Biochemist: The target is phosphohistidine phosphatase from Alphaproteobacteria: MRRLILLRHAKTEIWHEGLSDRDRKLVERGHQDAETVAAQLDAIGWAPDHALVSTARRTRETWRHVHEVFPACDVKLSDSLYLASVPTLTDLVAQAANACSTLIVIGHNPGLHDLAVAIMRKSGASDPRVARKLEEKLPTGTAVLFESDEDETFIPVHFRMTGWVRRKALLS

The starting design is an 80-residue minibinder: GKEKEIMLEILNEILDDLDEELENESNLYIFLYGVVKNSGLGEAEKRRRQREILEEHLKIAYKLEAKIKIVEDAIKKLAQ

The predicted pose of the binder on its target:
């Protein structure tokens, strides 16, 4: 693995009575944002070849937009990714890293945000301003980009944060 | 020009913050609902407390959604 993409699912409907958290759907803007993020990944040449996706509806719907742009990308849907902790996320990324070049993980905060910050603190970032913004938050429909100089297993200190992707244009 | 780009960036950052506040509110609601559901309280007391939790949630959530709509409309108008 040389590239890791951590994508937080897009904007989701509020909870209402009779709806489980797992079944909450993207709102219309959430669908538009997921579409935009996928197009931006394509524009910068960050095509995932494997995806780890939580079984929640909001992460599966986010994945659908990514898959439309990258139809050759294989997917693993996993219950373990639903509201997953940092240790669980780290183990799943490490398991997938030996079988792909560019991995995308579509998951949830706080675990996804905490993992992204942990990697960035160990490896550093290409742009300190984007690093500072990541320290504060990881918004819905936002992909954090990590790259290693070597095709290797997941060694966090080697995966530098190169930026992030959202509905607005890339790094300045 | 550059003023338009800066305004769009600010509005998108505000929108990101509002989205997060709404998600945090939804997560808090789900948590509090679950605490009452799994409590040792009687069923009538559970329903009363869950109704109070829902009412407070809806007040906060509707206000946040109104703010989001205002910012979304501003972004759309500015991006034209």
């Amino acid at each position: 693995m040389r590239r890791l993409i951590l994508l937080r699912h897009a904007k989701t409907e509020i909870w209402h009575e009779g709806l489980s958290d797992r079944d909450r759907k993207l709102v219309e803007r959430g669908h538009q944002d997921a579409e935009t993020v996928a197009a931006q990944l394509d524009a910068i040449g960050w095509a995932p070849d494997h995806a780890l996706v939580s079984t929640a509806r909001r992460t599966r719907e986010t994945w659908r937009h990514v898959h439309e742009v990258f139809p050759a990308c294989d997917v693993k849907l996993s219950d373990s990714l639903y509201l997953a902790s940092v240790p669980t996320l780290t183990d799943l990324v490490a398991q997938a890293a030996n079988a792909c070049s560019t991995l995308i993980v579509i998951g949830h905060n706080p675990g996804l945000h905490d993992l992204a910050v942990a990697i960035m603190r160990k490896s550093g970032a290409s742009d300190p301003r984007v690093a500072r913004k990541l320290e504060e938050k990881l918004p819905t429909g936002t992909a954090v980009l990590f790259e290693s100089d070597e095709d290797e297993t997941f060694i966090p200190v080697h995966f530098r944060m190169t930026g992030w992707v959202r509905r607005k244009a890339l790094l300045s | 020009g550059k003023e338009k780009e800066i305004m769009l960036e600010i509005l998108n950052e505000i929108l990101d913050d509002l989205d997060e506040e709404l998600e945090n509110e939804s997560n808090l609601y789900i948590f509090l609902y679950g605490v009452v559901k799994n409590s040792g309280l009687g069923e009538a007391e559970k329903r009363r407390r869950q109704r109070e939790i829902l009412e407070e949630h809806l007040k906060i959530a509707y206000k946040l959604e109104a703010k989001i709509k205002i910012v979304e409309d501003a972004i759309k108008k500015l991006a034209q």

Structural biologist: All the structures and outcomes here are computed predictions, not measurements.

Biochemist: Binder I6, in helix 1, has no steady contact with the target. Does I6→K make the binder less effective?

Structural biologist: No, it is predicted to be about equally effective. Lysine finds no lasting partner either, which probably explains why trading a hydrophobic side chain for a charged one matters so little. The starting design stays.

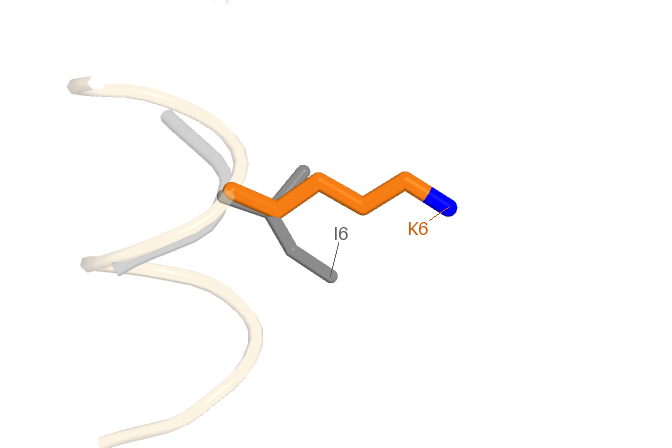
Binder mutation I6→K, with the old side chain gray and the new one orange; target residues, blue in close-ups, are too distant to appear here. These views use one predicted model apiece and draw its polar contacts as dashes; only those that persist from model to model count as bonds in the text.

Biochemist: Binder E23, in helix 1, forms a salt bridge with target R24. In what direction, if any, does E23→R move binding?

Structural biologist: Sharply downward, in the prediction. The variant cannot be placed reliably on the target, so its contacts are unknown. Reversing the charge likely turns attraction to R24 into repulsion. E23 is kept.

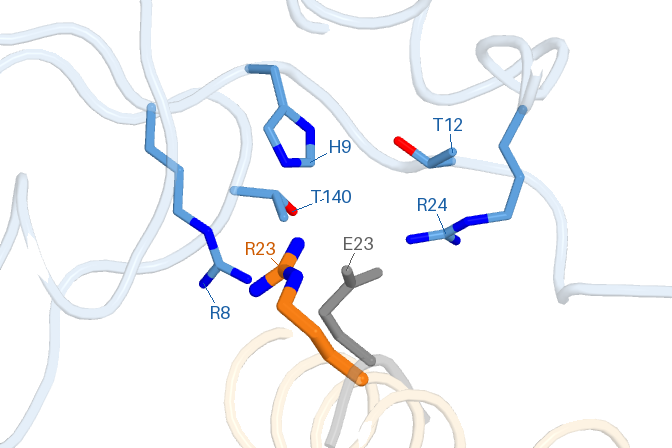
E23→R laid onto the earlier design's pose, with target R8, H9, T12, R24 and T140.

Biochemist: One helical turn back, binder D19 rests against target K11 and forms salt bridges with it and target R29. Verdict on D19→W?

Structural biologist: Predicted to be highly detrimental. There is no trustworthy pose to inspect, but tryptophan removes the negative charge and probably crowds a site suited to a small carboxylate. D19 stays.

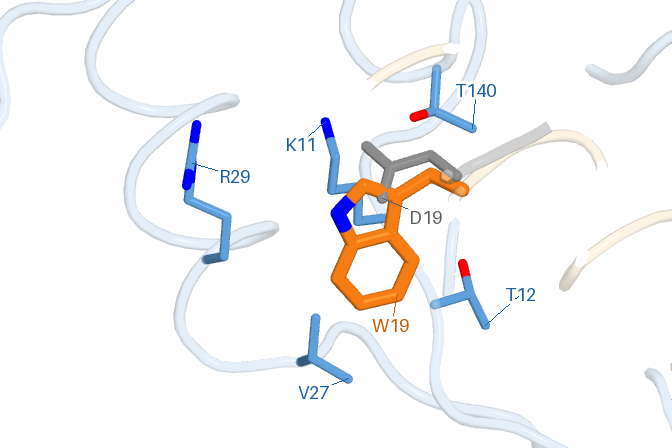
D19→W, with target K11, T12, V27, R29 and T140.

Biochemist: Binder S26, further along helix 1, only grazes target I14, W15 and R24. Does S26→Q strengthen binding?

Structural biologist: No, computed binding stays about the same. The longer glutamine lies against I14 and W15 and hydrogen-bonds to the W15 backbone, while binder L8 gains contact with target L171. The added contacts bring no evident benefit, perhaps because ordering a flexible side chain has a cost. The mutation is dropped.

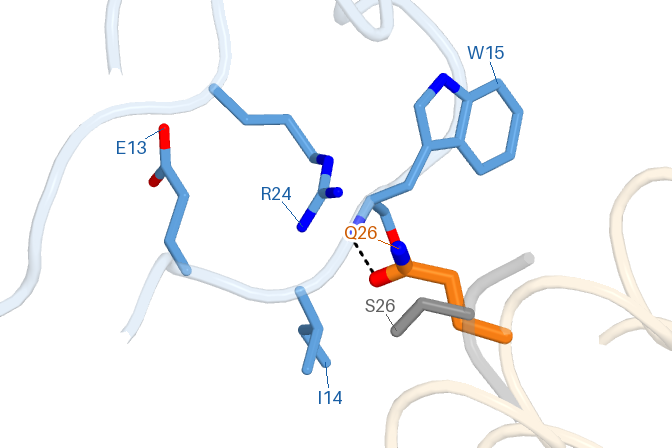
S26→Q, with target E13, I14, W15 and R24.

Biochemist: Back to binder D19, the partner of target K11 and R29. Does D19→E render the binder less effective?

Structural biologist: Yes, it is modelled as less effective than the starting design. Glutamate still touches K11 and pairs with R29, but the K11 salt bridge is gone. Binder L15 and E72 also stop packing against R29, although binder L54 gains contact with target W15. Charge alone seems insufficient here: an extra methylene probably puts the carboxylate out of position. Aspartate is retained.

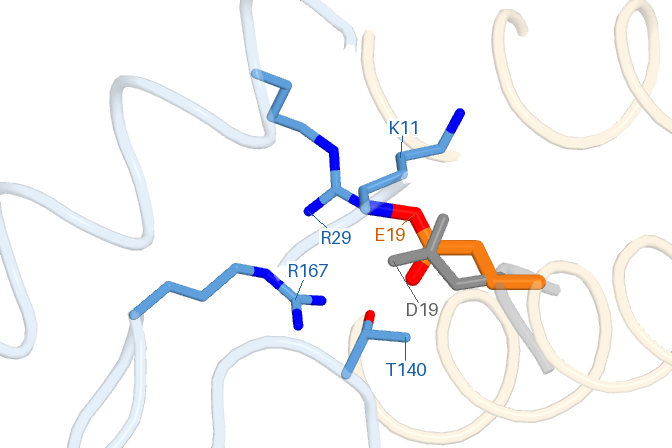
D19→E, with target K11, R29, T140 and R167.

Biochemist: Binder D17, in helix 1, makes a salt bridge with target K137. Which way, if any, does D17→E move binding?

Structural biologist: Upward, by prediction, making this the best design so far. Yet the glutamate only brushes K137. Further away, binder S26 gains a hydrogen bond to the backbone of target W15, and binder Y29 loses its packing against W15. The helix may settle a little differently, but the local contacts do not explain the gain.

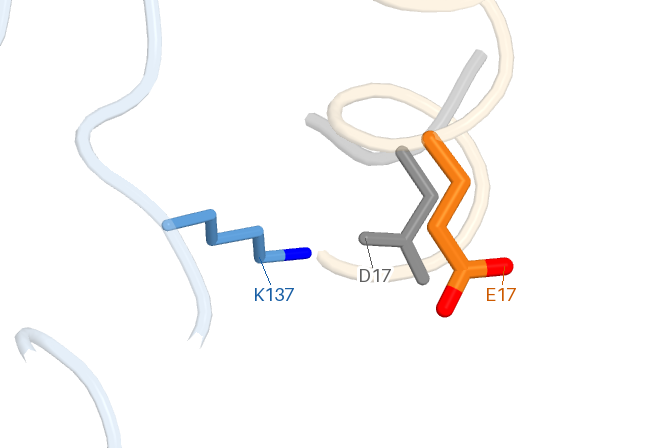
D17→E, with target K137.

Biochemist: In that design, binder L15 in helix 1 lies against target R29 and R167. What is the verdict on L15→A?

Structural biologist: Strongly detrimental to predicted binding. Alanine hardly reaches R167 and no longer meets R29, and binder N12 loses its backbone hydrogen bond to R167. Arginine has a hydrocarbon stem as well as a charged tip, so leucine probably supplies a nonpolar surface that supports both arginines. L15 stays.

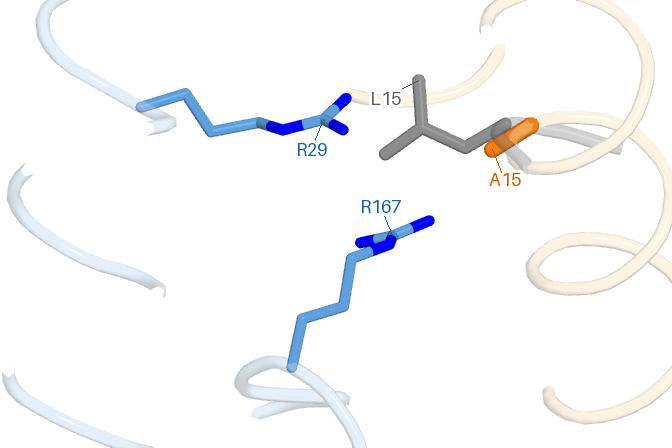
L15→A, with target R29 and R167.

Biochemist: Its neighbour, binder D16, touches target P139 and forms salt bridges with target R166 and R167. Does D16→Y strengthen binding?

Structural biologist: No, binding is expected to weaken. Tyrosine packs against those same residues and hydrogen-bonds to the R167 backbone, but cannot make the salt bridges. Elsewhere, binder E5, E13 and Y29 gain contacts with target L171, R166 and W15, respectively. Binder N12 loses its backbone hydrogen bond to R167, and binder S26 and H57 lose their bonds to the W15 backbone. The extra packing apparently cannot replace an acid beside these arginines, so D16 is kept.

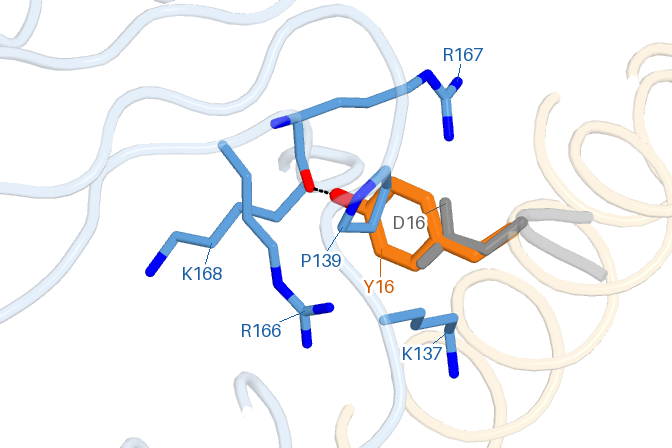
D16→Y, with target K137, P139, R166, R167 and K168.

Biochemist: Binder E25, in helix 1, makes no consistent contact with the target. Does E25→S leave the binder less effective?

Structural biologist: No, it is predicted to be more effective, and E25→S joins D17→E in the best design so far. Serine has no steady partner either. Binder Y62 now meets target I14 and binder E72 meets target L170, while binder S26 loses its hydrogen bond to the target W15 backbone. The benefit is presumably indirect, and its cause is unclear.

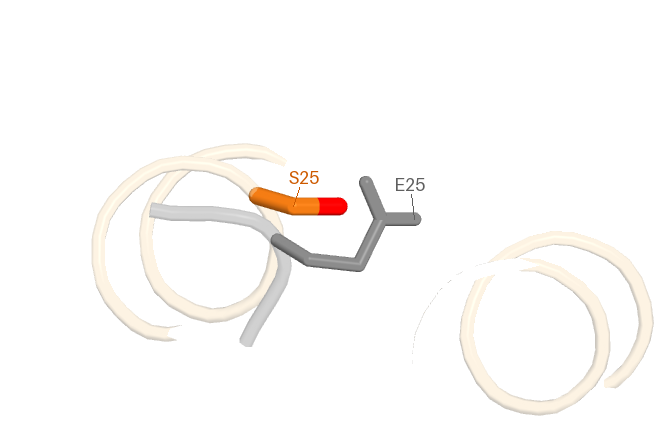
E25→S, with no target residue near enough to be drawn.

Biochemist: In helix 2, binder L54 sits against the target's W15 and E17. In what direction, if any, does L54→A shift binding?

Structural biologist: Computed binding goes up, and the mutation is carried forward. Alanine keeps the contact with target E17 but loses the one with W15. Binder Y29 returns to W15, binder S26 regains its hydrogen bond to that residue's backbone, and binder Y33 hydrogen-bonds to target E17. A smaller side chain may let this target loop settle against helix 1.

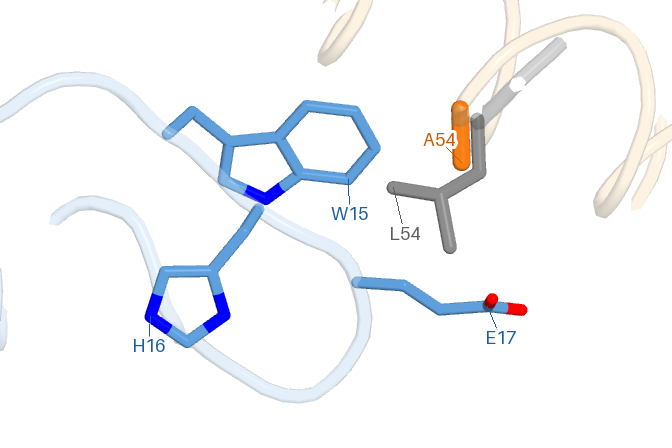
L54→A, with target W15, H16 and E17.

Biochemist: The binder's own E17 now has no stable contact with the target. Verdict on E17→D, which restores the starting residue?

Structural biologist: Neutral, as modelled. Aspartate recovers its salt bridge with target K137, while binder D16 loses its own to that lysine, so the neighbouring acids may simply trade a partner. Glutamate stays, though its earlier advantage does not show here and may depend on the surrounding sequence.

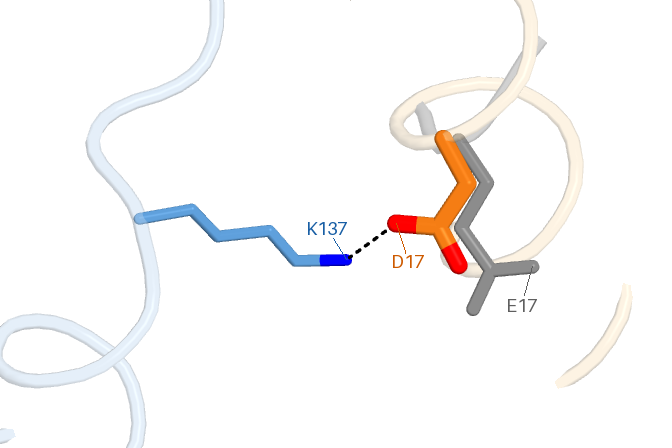
Binder E17→D, with target K137.

Biochemist: Binder N12, in helix 1, hydrogen-bonds to target R167, including through the backbone. Does N12→Y strengthen binding?

Structural biologist: No, predicted binding is about unchanged. Tyrosine loses the hydrogen bonds and leans against R167 instead. Aromatic rings often pack well against arginine, so one kind of contact plausibly offsets the other. N12 remains.

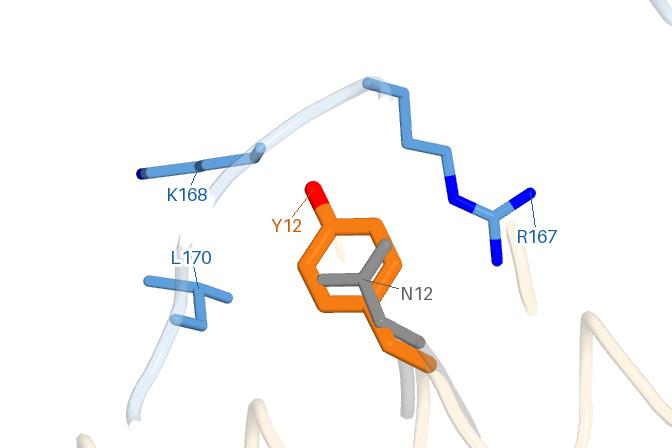
N12→Y, with target R167, K168 and L170.

Biochemist: Binder Y29, in helix 1, rests on target W15. Does Y29→A make the binder less effective?

Structural biologist: No, more effective in the prediction, so this becomes the best design so far. Alanine still touches W15, and binder E13 gains a salt bridge with target K137. A methyl group seems to be enough beside the tryptophan, and removing the ring may let the helix seat better.

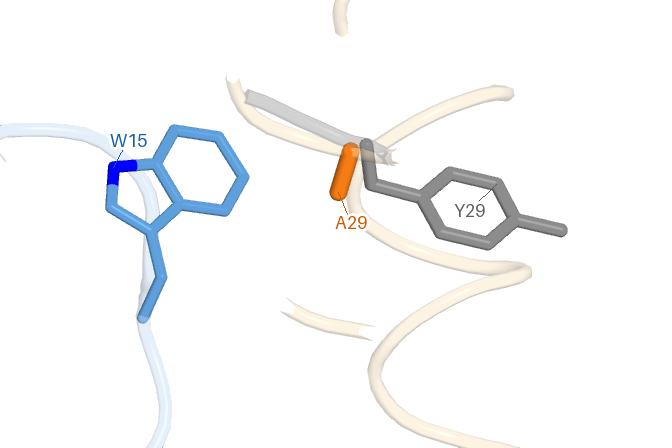
Y29→A, with target W15.

Biochemist: Near the start of helix 1, binder L8 contacts target L170. Which way, if any, does L8→K move binding?

Structural biologist: Neither way; computed binding roughly stays put. Lysine gives up L170 and only skims target S172, which suggests that this hydrophobic contact contributes little. L8 is retained.

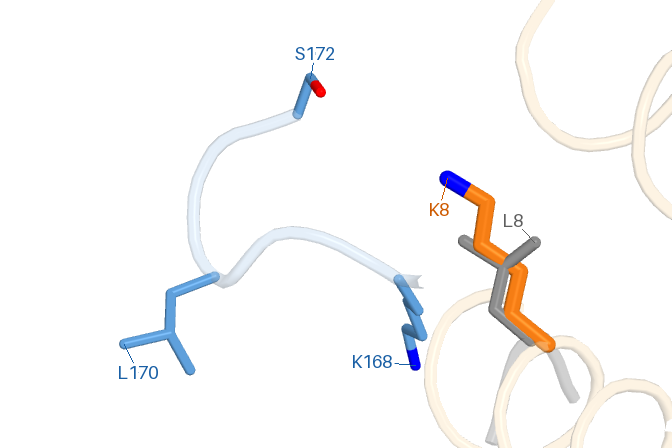
L8→K, with target K168, L170 and S172.

Biochemist: Binder I30, in helix 1, packs against target W15 and D21. Verdict on I30→M?

Structural biologist: Predicted to be neutral. Methionine keeps those contacts and also reaches target R24, while binder E13 loses its salt bridge with target K133. Either hydrophobic side chain appears to serve, and I30 stays.

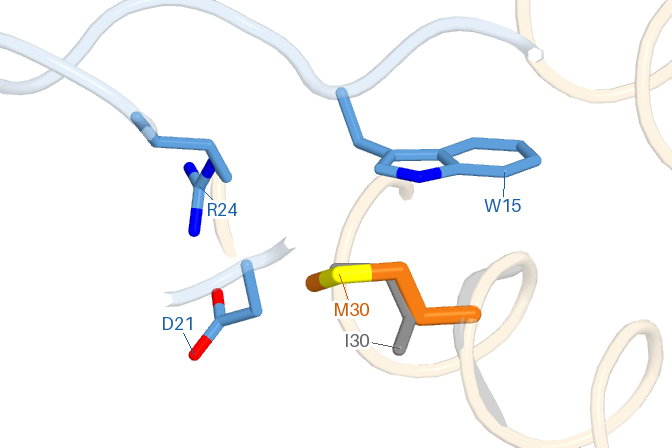
I30→M, with target W15, D21 and R24.

Biochemist: Which design is best overall?

Structural biologist: The one combining D17→E, E25→S, Y29→A and L54→A. It is predicted to bind far better than the start, and its interface is modelled with confidence.

Its sequence is: GKEKEIMLEILNEILDELDEELENSSNLAIFLYGVVKNSGLGEAEKRRRQREIAEEHLKIAYKLEAKIKIVEDAIKKLAQ

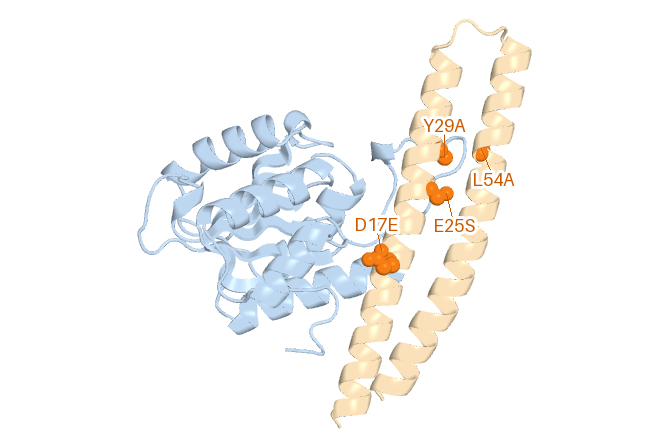
The whole final complex, with the target pale blue, the binder pale orange and the side chains that differ from the start as orange spheres.

Biochemist: So what does this target want from a binder?

Structural biologist: The predictions favor an acidic face on helix 1, set against the target's lysines and arginines. Binder D16 pairs with target K137, R166 and R167, binder D19 with target K11 and R29, and binder E23 with target R24. Among these acids, position 15 favors the nonpolar bulk of leucine against target R29 and R167. Binder E9, E13, E20 and E72 add further salt bridges, though no mutation tests their importance.

Around the target loop bearing I14, W15 and E17, the predictions favor alanine over the larger starting residues at binder positions 29 and 54, and accept isoleucine or methionine at 30. Binder L22, Y33, H57, A61, Y62 and E65 also line that loop but are untested. Serine is favored over glutamate at 25 for no clear reason, and the preference for glutamate at binder position 17 seems to depend on context. Positions 6, 8, 12 and 26 tolerate the mutations tried.

The changes predicted to hurt are reversing the charge at 23, replacing the acid at 16 or 19 with an aromatic ring, lengthening the aspartate at 19, and trimming the leucine at 15 to alanine. Matching charge and side-chain size appears to matter more than simply adding contacts.